The target is a DNA-binding MarR family transcriptional regulator from Actinomycetes.

Target sequence: MTVDAAQLWTLNHRLLTVVLDEAGAELEALGLEPKEFFVLAEVTASPYPAQLAAALVIPKASVTVYVRNLVAKGFMRREIDDADLRRHRLVLTDDGIAARDRSFAALATAFERRLALIGPGDRAELARILTALLAPAPPASNPAASDPEKMPAKEVAR

Starting minibinder sequence: SRRPRRGGYTDEQVDEMTEEFIRENKDDFNYYENSSDELIGDLLDIVYDAFEDGDDDFWDPDDPRMKKFMRKLEKVKDPKFKELMRRLVRVMNA

Predicted starting complex, target first:
């Protein structure tokens, strides 16, 4: 039987909330919001603000706010990209690397408590399922070519 | 609402002039990009967003966003940063 997608979304959101709440004291001690951790975790692989926004699936305006906060906290710095002077590159400071690693440890400890509730076979299957859900989606059909109702209200009014 | 450039330069010429300006002032740009001053940081974020988007209309002195940018710039206490930004705006409007 197929479980309702809204039910699964709700459970996923509750799991995320529980894990973040359990790690919250350590993140707060580091002066980090949970979303700032995700920026710290991703920035080395995605060192340009537009890349980072795409990788985290958040608006670029949100990246701008998180980066500014992390720079102010001494965890990150900007530098002009030598290959394109109109672009800045995001770099973790030594303090930022330490904050990321401590945050990773706290989140892993919190998540391990949830994972301890299931068996090792279920844990391996969870990893497979999450990886499959995060695969790039196929591109949507070309709306102009495959959508005959593309010309809406104006075409109807005669 | 694309307006012709007031200085008569092509978009490619202005791009080259902009890169040369940033190169000549690279130490100042690097310094201010990491400033703890929130207003300076906000203004530079706006500049680099405009660069990334290729938004030539933003730089027009009559654009409401540029007028807002310039009002924020007048509140900055650092006169070297103010002059750096005024020079950049002049280059972008060449």
């Amino acid at each position: 039987m197929t479980v309702d997608a809204a039910q699964l979304w709700t459970l996923n959101h509750r799991l995320l909330t529980v894990v973040l709440d359990e790690a919250g004291a350590e993140l707060e001690a580091l002066g980090l919001e949970p979303k700032e951790f995700f920026v710290l975790a991703e920035v080395t692989a995605s060192p340009y603000p537009a890349q980072l926004a795409a990788a985290l699936v958040i608006p670029k305006a949100s990246v701008t706010v998180y980066v500014r906060n992390l720079v102010a906290k001494g965890f990150m710095r900007r530098e002009i990209d030598d290959a394109d002077l109109r672009r800045h590159r995001l770099v973790l400071t030594d303090d930022g690397i330490a904050a990321r690693d401590r945050s990773f440890a706290a989140l892993a400890t919190a998540f391990e408590r949830r994972l301890a509730l299931i068996g090792p076979g279920d844990r391996a299957e969870l990893a497979r399922i999450l990886t499959a859900l995060l695969a790039p989606a196929p591109p949507a059909s070309n709306p102009a070519a495959s959508d005959p109702e593309k010309m809406p209200a104006k075409e109807v009014a005669r | 609402s694309r307006r012709p450039r007031r200085g008569g330069y092509t978009d490619e010429q202005v791009d080259e002039m902009t890169e040369e300006f940033i190169r000549e002032n690279k130490d100042d740009f690097n310094y201010y990009e990491n400033s703890s001053d929130e207003l300076i940081g906000d203004l530079l974020d706006i500049v680099y967003d405009a660069f990334e988007d290729g938004d030539d209309d933003f730089w027009d002195p009559d654009d409401p966003r540029m007028k807002k940018f310039m009002r924020k710039l007048e509140k900055v206490k650092d006169p070297k940063f103010k002059e750096l930004m005024r020079r950049l705006v002049r280059v972008m409007n060449a």

All structures and binding outcomes here are computed predictions, with no experimental measurements behind them.

Does binding get worse or better with N34E+E52W? Far worse, the prediction says, than with the starting design, our first reference. There, binder Asn34 rests against target Arg77 and hydrogen-bonds to the Arg78 backbone, while binder Glu52 forms a salt bridge with target Lys60. The candidate cannot be placed reliably, and either replacement could be responsible.

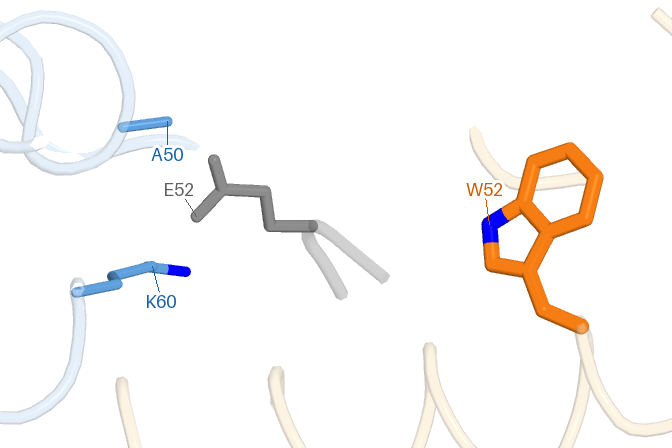
E52W laid onto the reference pose, with the old side chain gray, the new one orange, and target Ala50 and Lys60 blue. Throughout, dashed lines are the polar contacts of just the one model drawn; only those that persist from model to model count as bonds in the text.

What does T18E+E52Y do to affinity? It sharply lowers the predicted affinity. Binder Thr18, which lies against target Arg86 from the first helix, becomes longer and charged, while position 52 on the second helix loses its charge. No dependable complex emerges to show which matters.

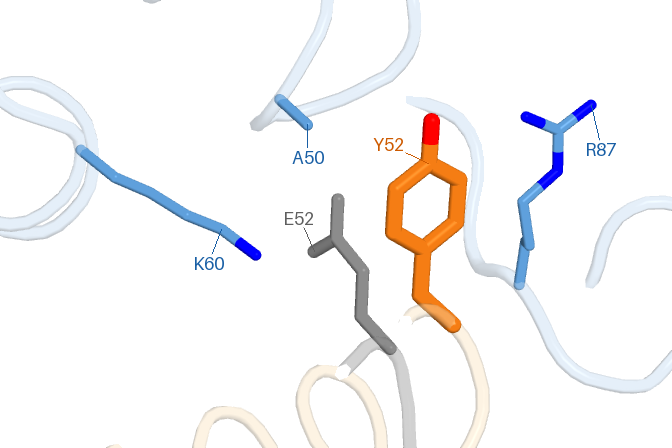
E52Y with target Ala50, Lys60 and Arg87.

Is K26R+F51T predicted to improve on the reference? No, it is a step backward, with an uncertain binding mode. In the reference, binder Lys26 touches target Ile80 and pairs with Asp82, and binder Phe51 leans on target Arg86. Arginine keeps the charge but changes the shape, and threonine offers less surface than a ring; either might loosen the fit.

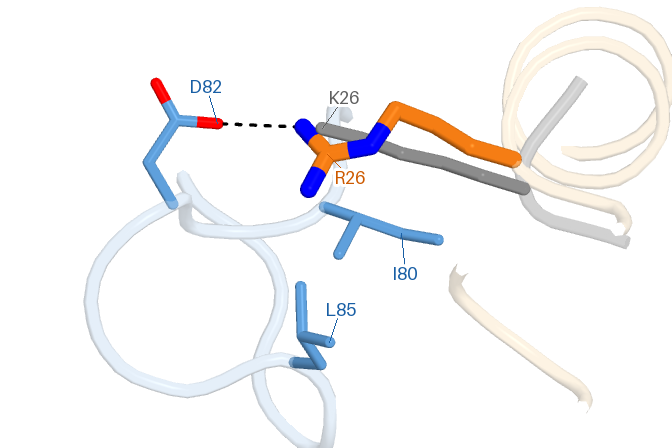
K26R with target Ile80, Asp82 and Leu85.

Could R23M+F51W weaken the interaction? Yes, it is expected to. Binder Arg23 and Phe51 sit against Leu85 and Arg86, respectively, in a target loop. Both new side chains could pack in principle, but without a trustworthy pose the loss goes unexplained.

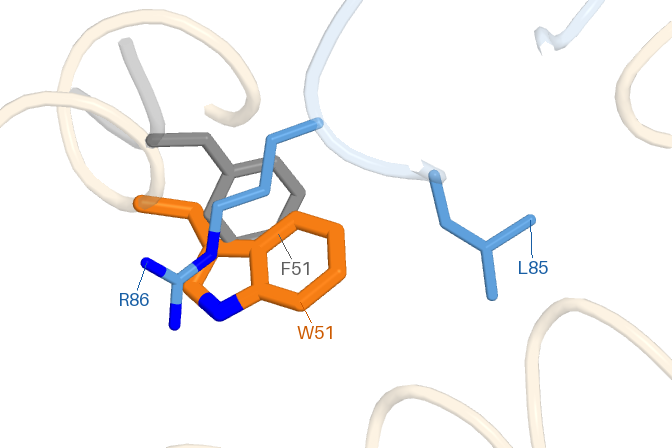
F51W with target Leu85 and Arg86.

Is binding worse or better with I22V+Y48E? Worse, as modelled, with no convincing placement. Binder Ile22 meets target Leu85 and Arg86, and binder Tyr48 spans target Arg86, Arg87 and His88. Both replacements remove nonpolar surface, which may leave this stretch poorly covered.

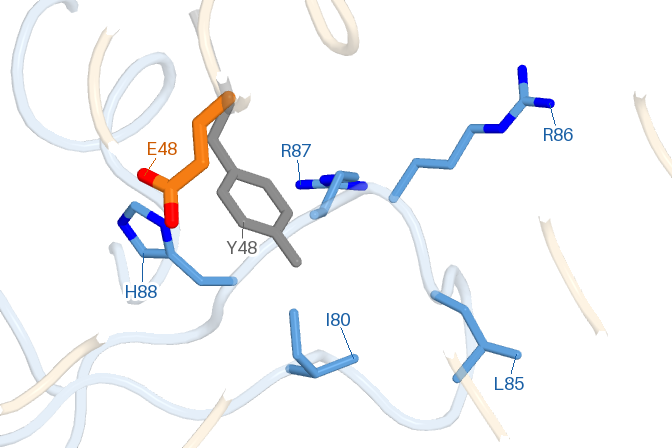
Y48E with target Ile80 and Leu85 through His88.

How does E33H+E38G affect affinity? The prediction is essentially unchanged, so the reference stays. Binder His33 keeps the backbone hydrogen bond and packing with target Arg78 and also reaches Ile80 and His88. Binder position 38 only grazes target Arg68 either way. Binder Tyr48 adds a hydrogen bond to the target's Leu85 backbone, yet the extra contacts bring no net benefit.

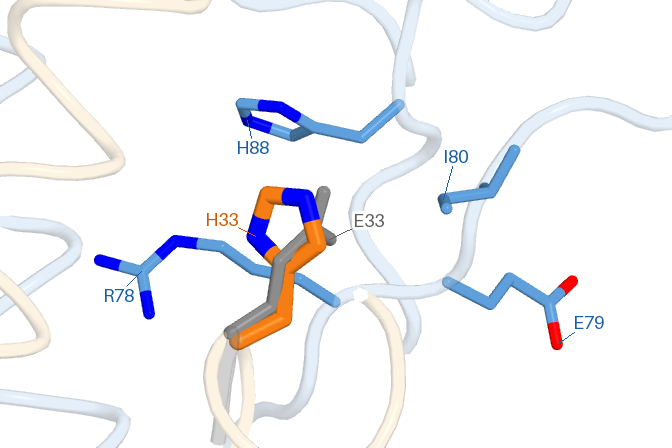
E33H with target Arg78, Glu79, Ile80 and His88.

Is F29H+E52Q a predicted improvement? No, it is a large setback, and the docking is unreliable. Binder Phe29, which contacts target Ile80, becomes more polar, and binder Glu52 loses the charge that pairs with target Lys60. The two effects cannot be separated.

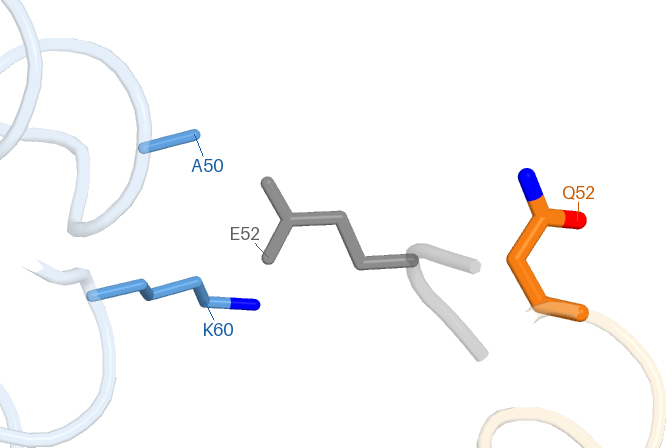
E52Q laid onto the reference pose, with target Ala50 and Lys60.

Might Y48F weaken the interaction? Unlikely; it is predicted to strengthen it, and this candidate becomes the reference. The binder's ring keeps target Arg86 and His88 and exchanges Arg87 for Ile80, while binder Asn30 gains contact with target Glu79. Only a hydroxyl is removed, which suggests that a plain ring settles more comfortably beside the nonpolar isoleucine.

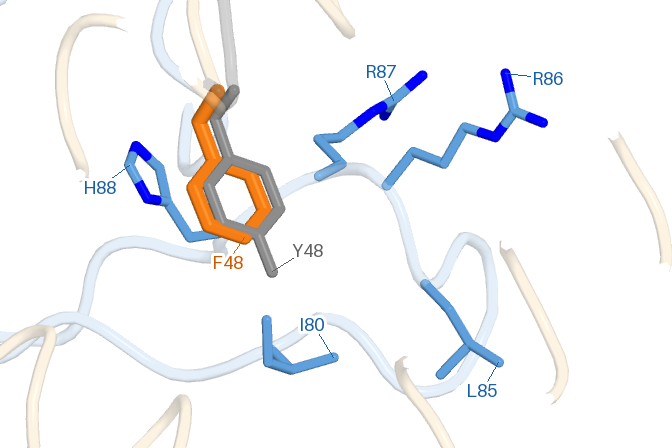
Y48F with target Ile80 and Leu85 through His88.

Does E19D+G41Q make binding worse or better? Better, by prediction, and both replacements carry forward. Binder Glu19 merely brushes target Leu85 and Arg86, whereas the shorter Asp19 makes a salt bridge with that arginine. Binder Gly41 hardly reaches target Arg68; glutamine packs against it, with a backbone hydrogen bond, and also hydrogen-bonds to target Arg78. Either change may help by giving arginine a polar partner.

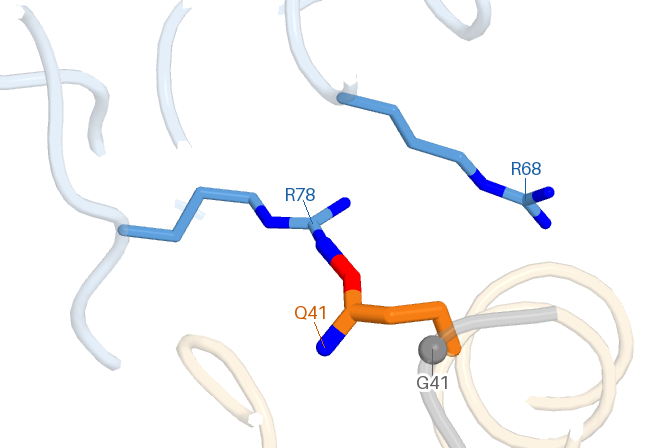
G41Q with target Arg68 and Arg78.

What happens to affinity with E33L+E52W? The computed affinity rises, making this the reference. Binder position 33 keeps its backbone hydrogen bond to target Arg78, but where glutamate touches target His88, leucine lies along Arg78, Glu79 and Ile80. Binder Trp52 gives up the salt bridge and packs against target Pro49, Ala50 and Lys60, while binder Glu38 gains a salt bridge with target Arg68. Added nonpolar contact is a plausible cause. E52W also appears in the losing pair with N34E, so a poor pair need not condemn both members.

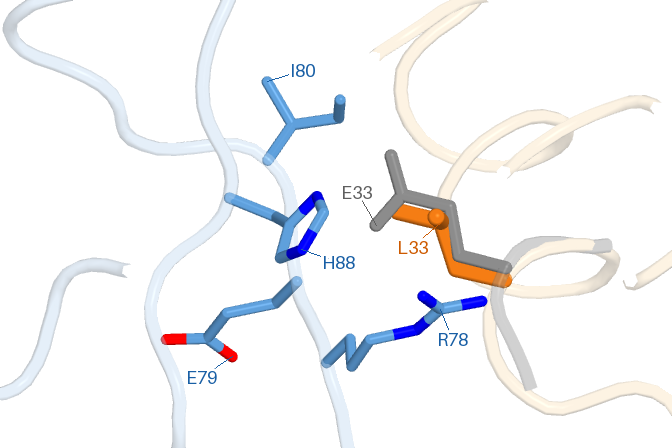
E33L with target Arg78, Glu79, Ile80 and His88.

Is N30Q expected to beat the reference? No, the two are roughly equal, and it is not kept. Binder Gln30 preserves the hydrogen bond to the target's Ile80 backbone and adds packing there. Binder Trp52 gains contacts, but Asp19 and Leu33 lose some, including the latter's backbone bond to target Arg78, so the changes may cancel.

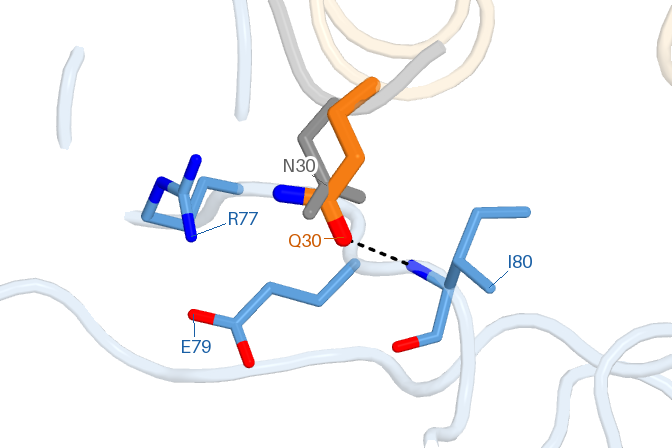
N30Q with target Arg77, Glu79 and Ile80.

Could F29W+D42W weaken binding? Yes, the predicted loss is large, with no credible pose. Tryptophan cannot reproduce the salt bridge from binder Asp42 to target Arg68, and it may be too bulky where binder Phe29 meets target Ile80.

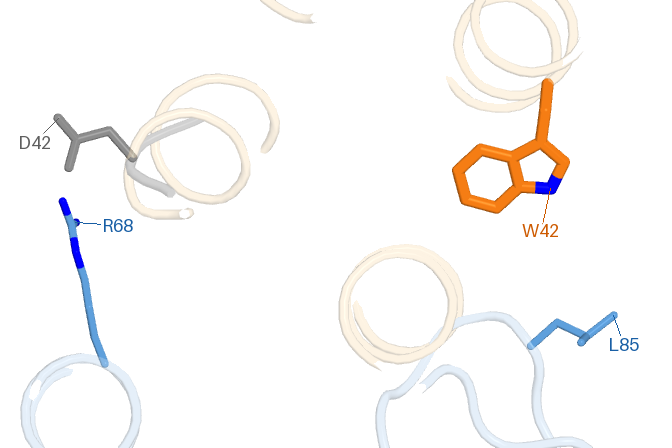
D42W laid onto the reference pose, with target Arg68 and Leu85.

Does L33Q+E38L bind worse or better? Neither, according to the prediction, so the reference holds. Binder Gln33 trades packing on target Glu79 and Ile80 for packing and a hydrogen bond with His88. Binder Leu38 loses the salt bridge to target Arg68 and finds no lasting partner. The new contacts may offset the lost ones.

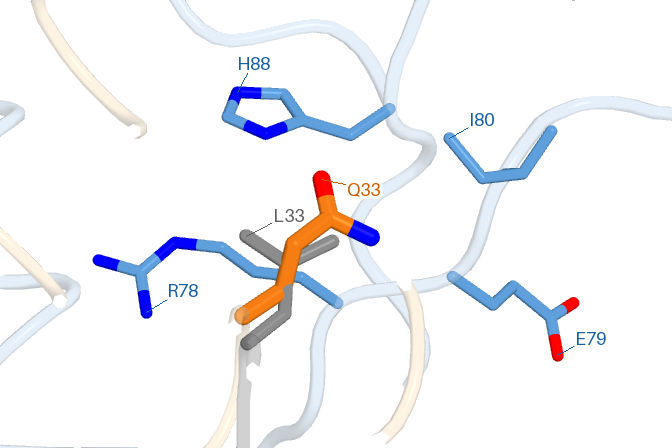
L33Q with target Arg78, Glu79, Ile80 and His88.

What does D45L+W52I do to affinity? It raises the modelled affinity, and both replacements join the reference. Binder Asp45 touches target Thr64 and forms salt bridges with Arg68 and Arg78; leucine simply packs against Arg78. Binder Ile52 abandons the tryptophan's contacts and only skims target Arg86 and Arg87. Target Arg68 gains a hydrogen bond from binder Gln41, while its salt bridge with binder Glu38 gives way to packing. Leucine may suit the arginine's hydrocarbon stem, but the contacts alone do not explain the gain.

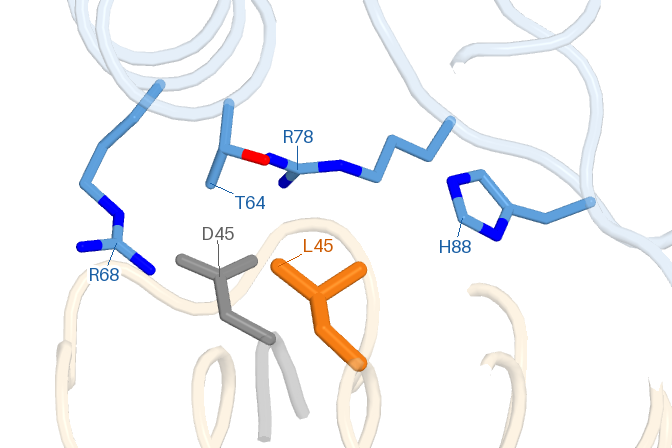
D45L with target Thr64, Arg68, Arg78 and His88.

Is D42E+L45Q predicted to be an advance? No, it is a step back. Binder Glu42 keeps the aspartate's charge but loses its salt bridge to target Arg68, and binder Gln45 touches target Thr64 instead of Arg78. Binder Glu38 and Gln41 also lose contacts with target Arg68, suggesting a poorer fit around both arginines.

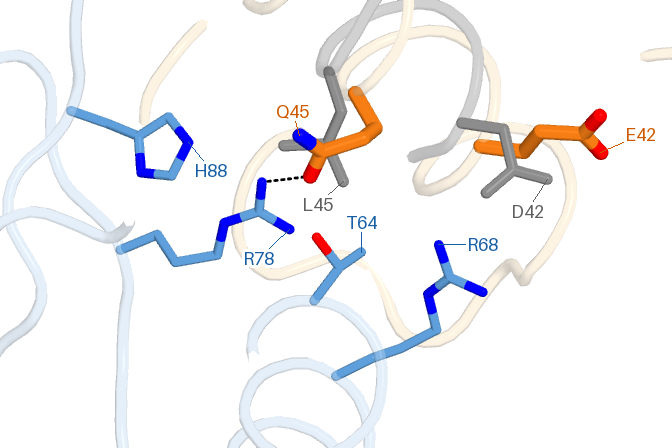
D42E+L45Q with target Thr64, Arg68, Arg78 and His88.

Might L33Y+I52W weaken the interaction? Yes, greatly, in the prediction. Binder Tyr33 keeps most of the leucine's contacts, losing target Glu79 and adding a hydrogen bond to His88. Binder position 52 goes from glancing contact to packing against the target's Tyr48, Ala50 and Arg87, while binder Asn34 stops packing on target Arg78. Two large rings together may strain the fit, though the contacts do not account for so large a drop.

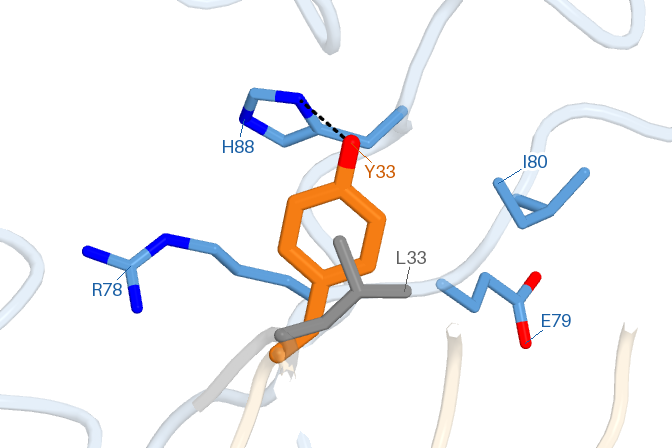
L33Y with target Arg78, Glu79, Ile80 and His88.

Is binding worse or better with T18D+E38Y? It is predicted to stay about the same, and neither replacement is kept. Binder position 18 exchanges packing on target Arg86 for a salt bridge, and binder Tyr38 rests on target Arg68 as the glutamate does. Binder Leu33 loses touch with target His88.

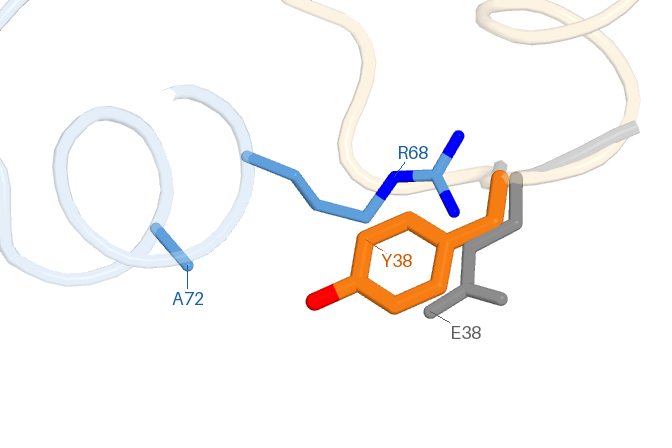
E38Y with target Arg68 and Ala72.

The best design overall carries E19D+E33L+G41Q+D45L+Y48F+E52I. Its interface is modelled with confidence, and its predicted binding is far better than that of the start.

Final sequence: SRRPRRGGYTDEQVDEMTDEFIRENKDDFNYYLNSSDELIQDLLLIVFDAFIDGDDDFWDPDDPRMKKFMRKLEKVKDPKFKELMRRLVRVMNA

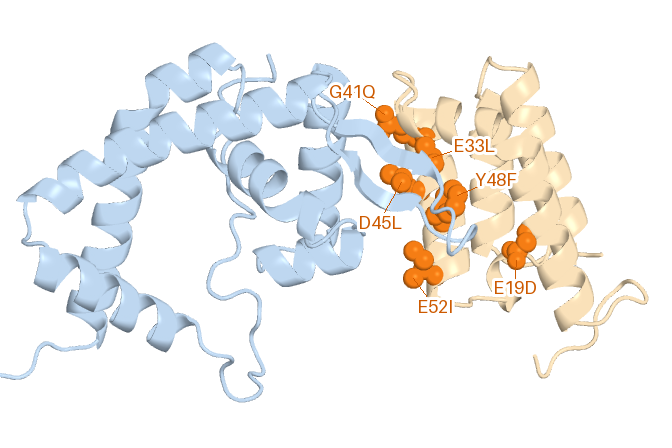
The final complex, with the target pale blue, the binder pale orange and side chains that differ from the start as orange spheres.

The predictions favor a binder that meets this target's arginines with both polar partners and nonpolar surface. Around target Arg86, that means acids at binder positions 15 and 19, with packing from Thr18, Phe48 and Phe51. Phenylalanine over tyrosine at 48 is the only gain traced to a single replacement. Target Ile80 takes hydrophobic cover from binder Ile22, Phe29, Leu33 and Phe48, while the amides of binder Asn30 and Asn34 hydrogen-bond to the target backbone at Ile80 and Arg78.

Near target Arg68 and Arg78, the favored binder combination is glutamine at 41, a short acid at 42 and leucine at 45. Binder Lys26 and Asp49 supply opposite charges for target Asp82 and Lys60. Binder position 38 appears tolerant, and position 52 needs no salt bridge in the best design.

The predictions disfavor candidates that replace binder Phe29, Asn34, Asp42 or Phe51, put a charge at 48, or combine large rings at 33 and 52. Each of these warnings comes from paired replacements, so none is a verdict on one residue alone.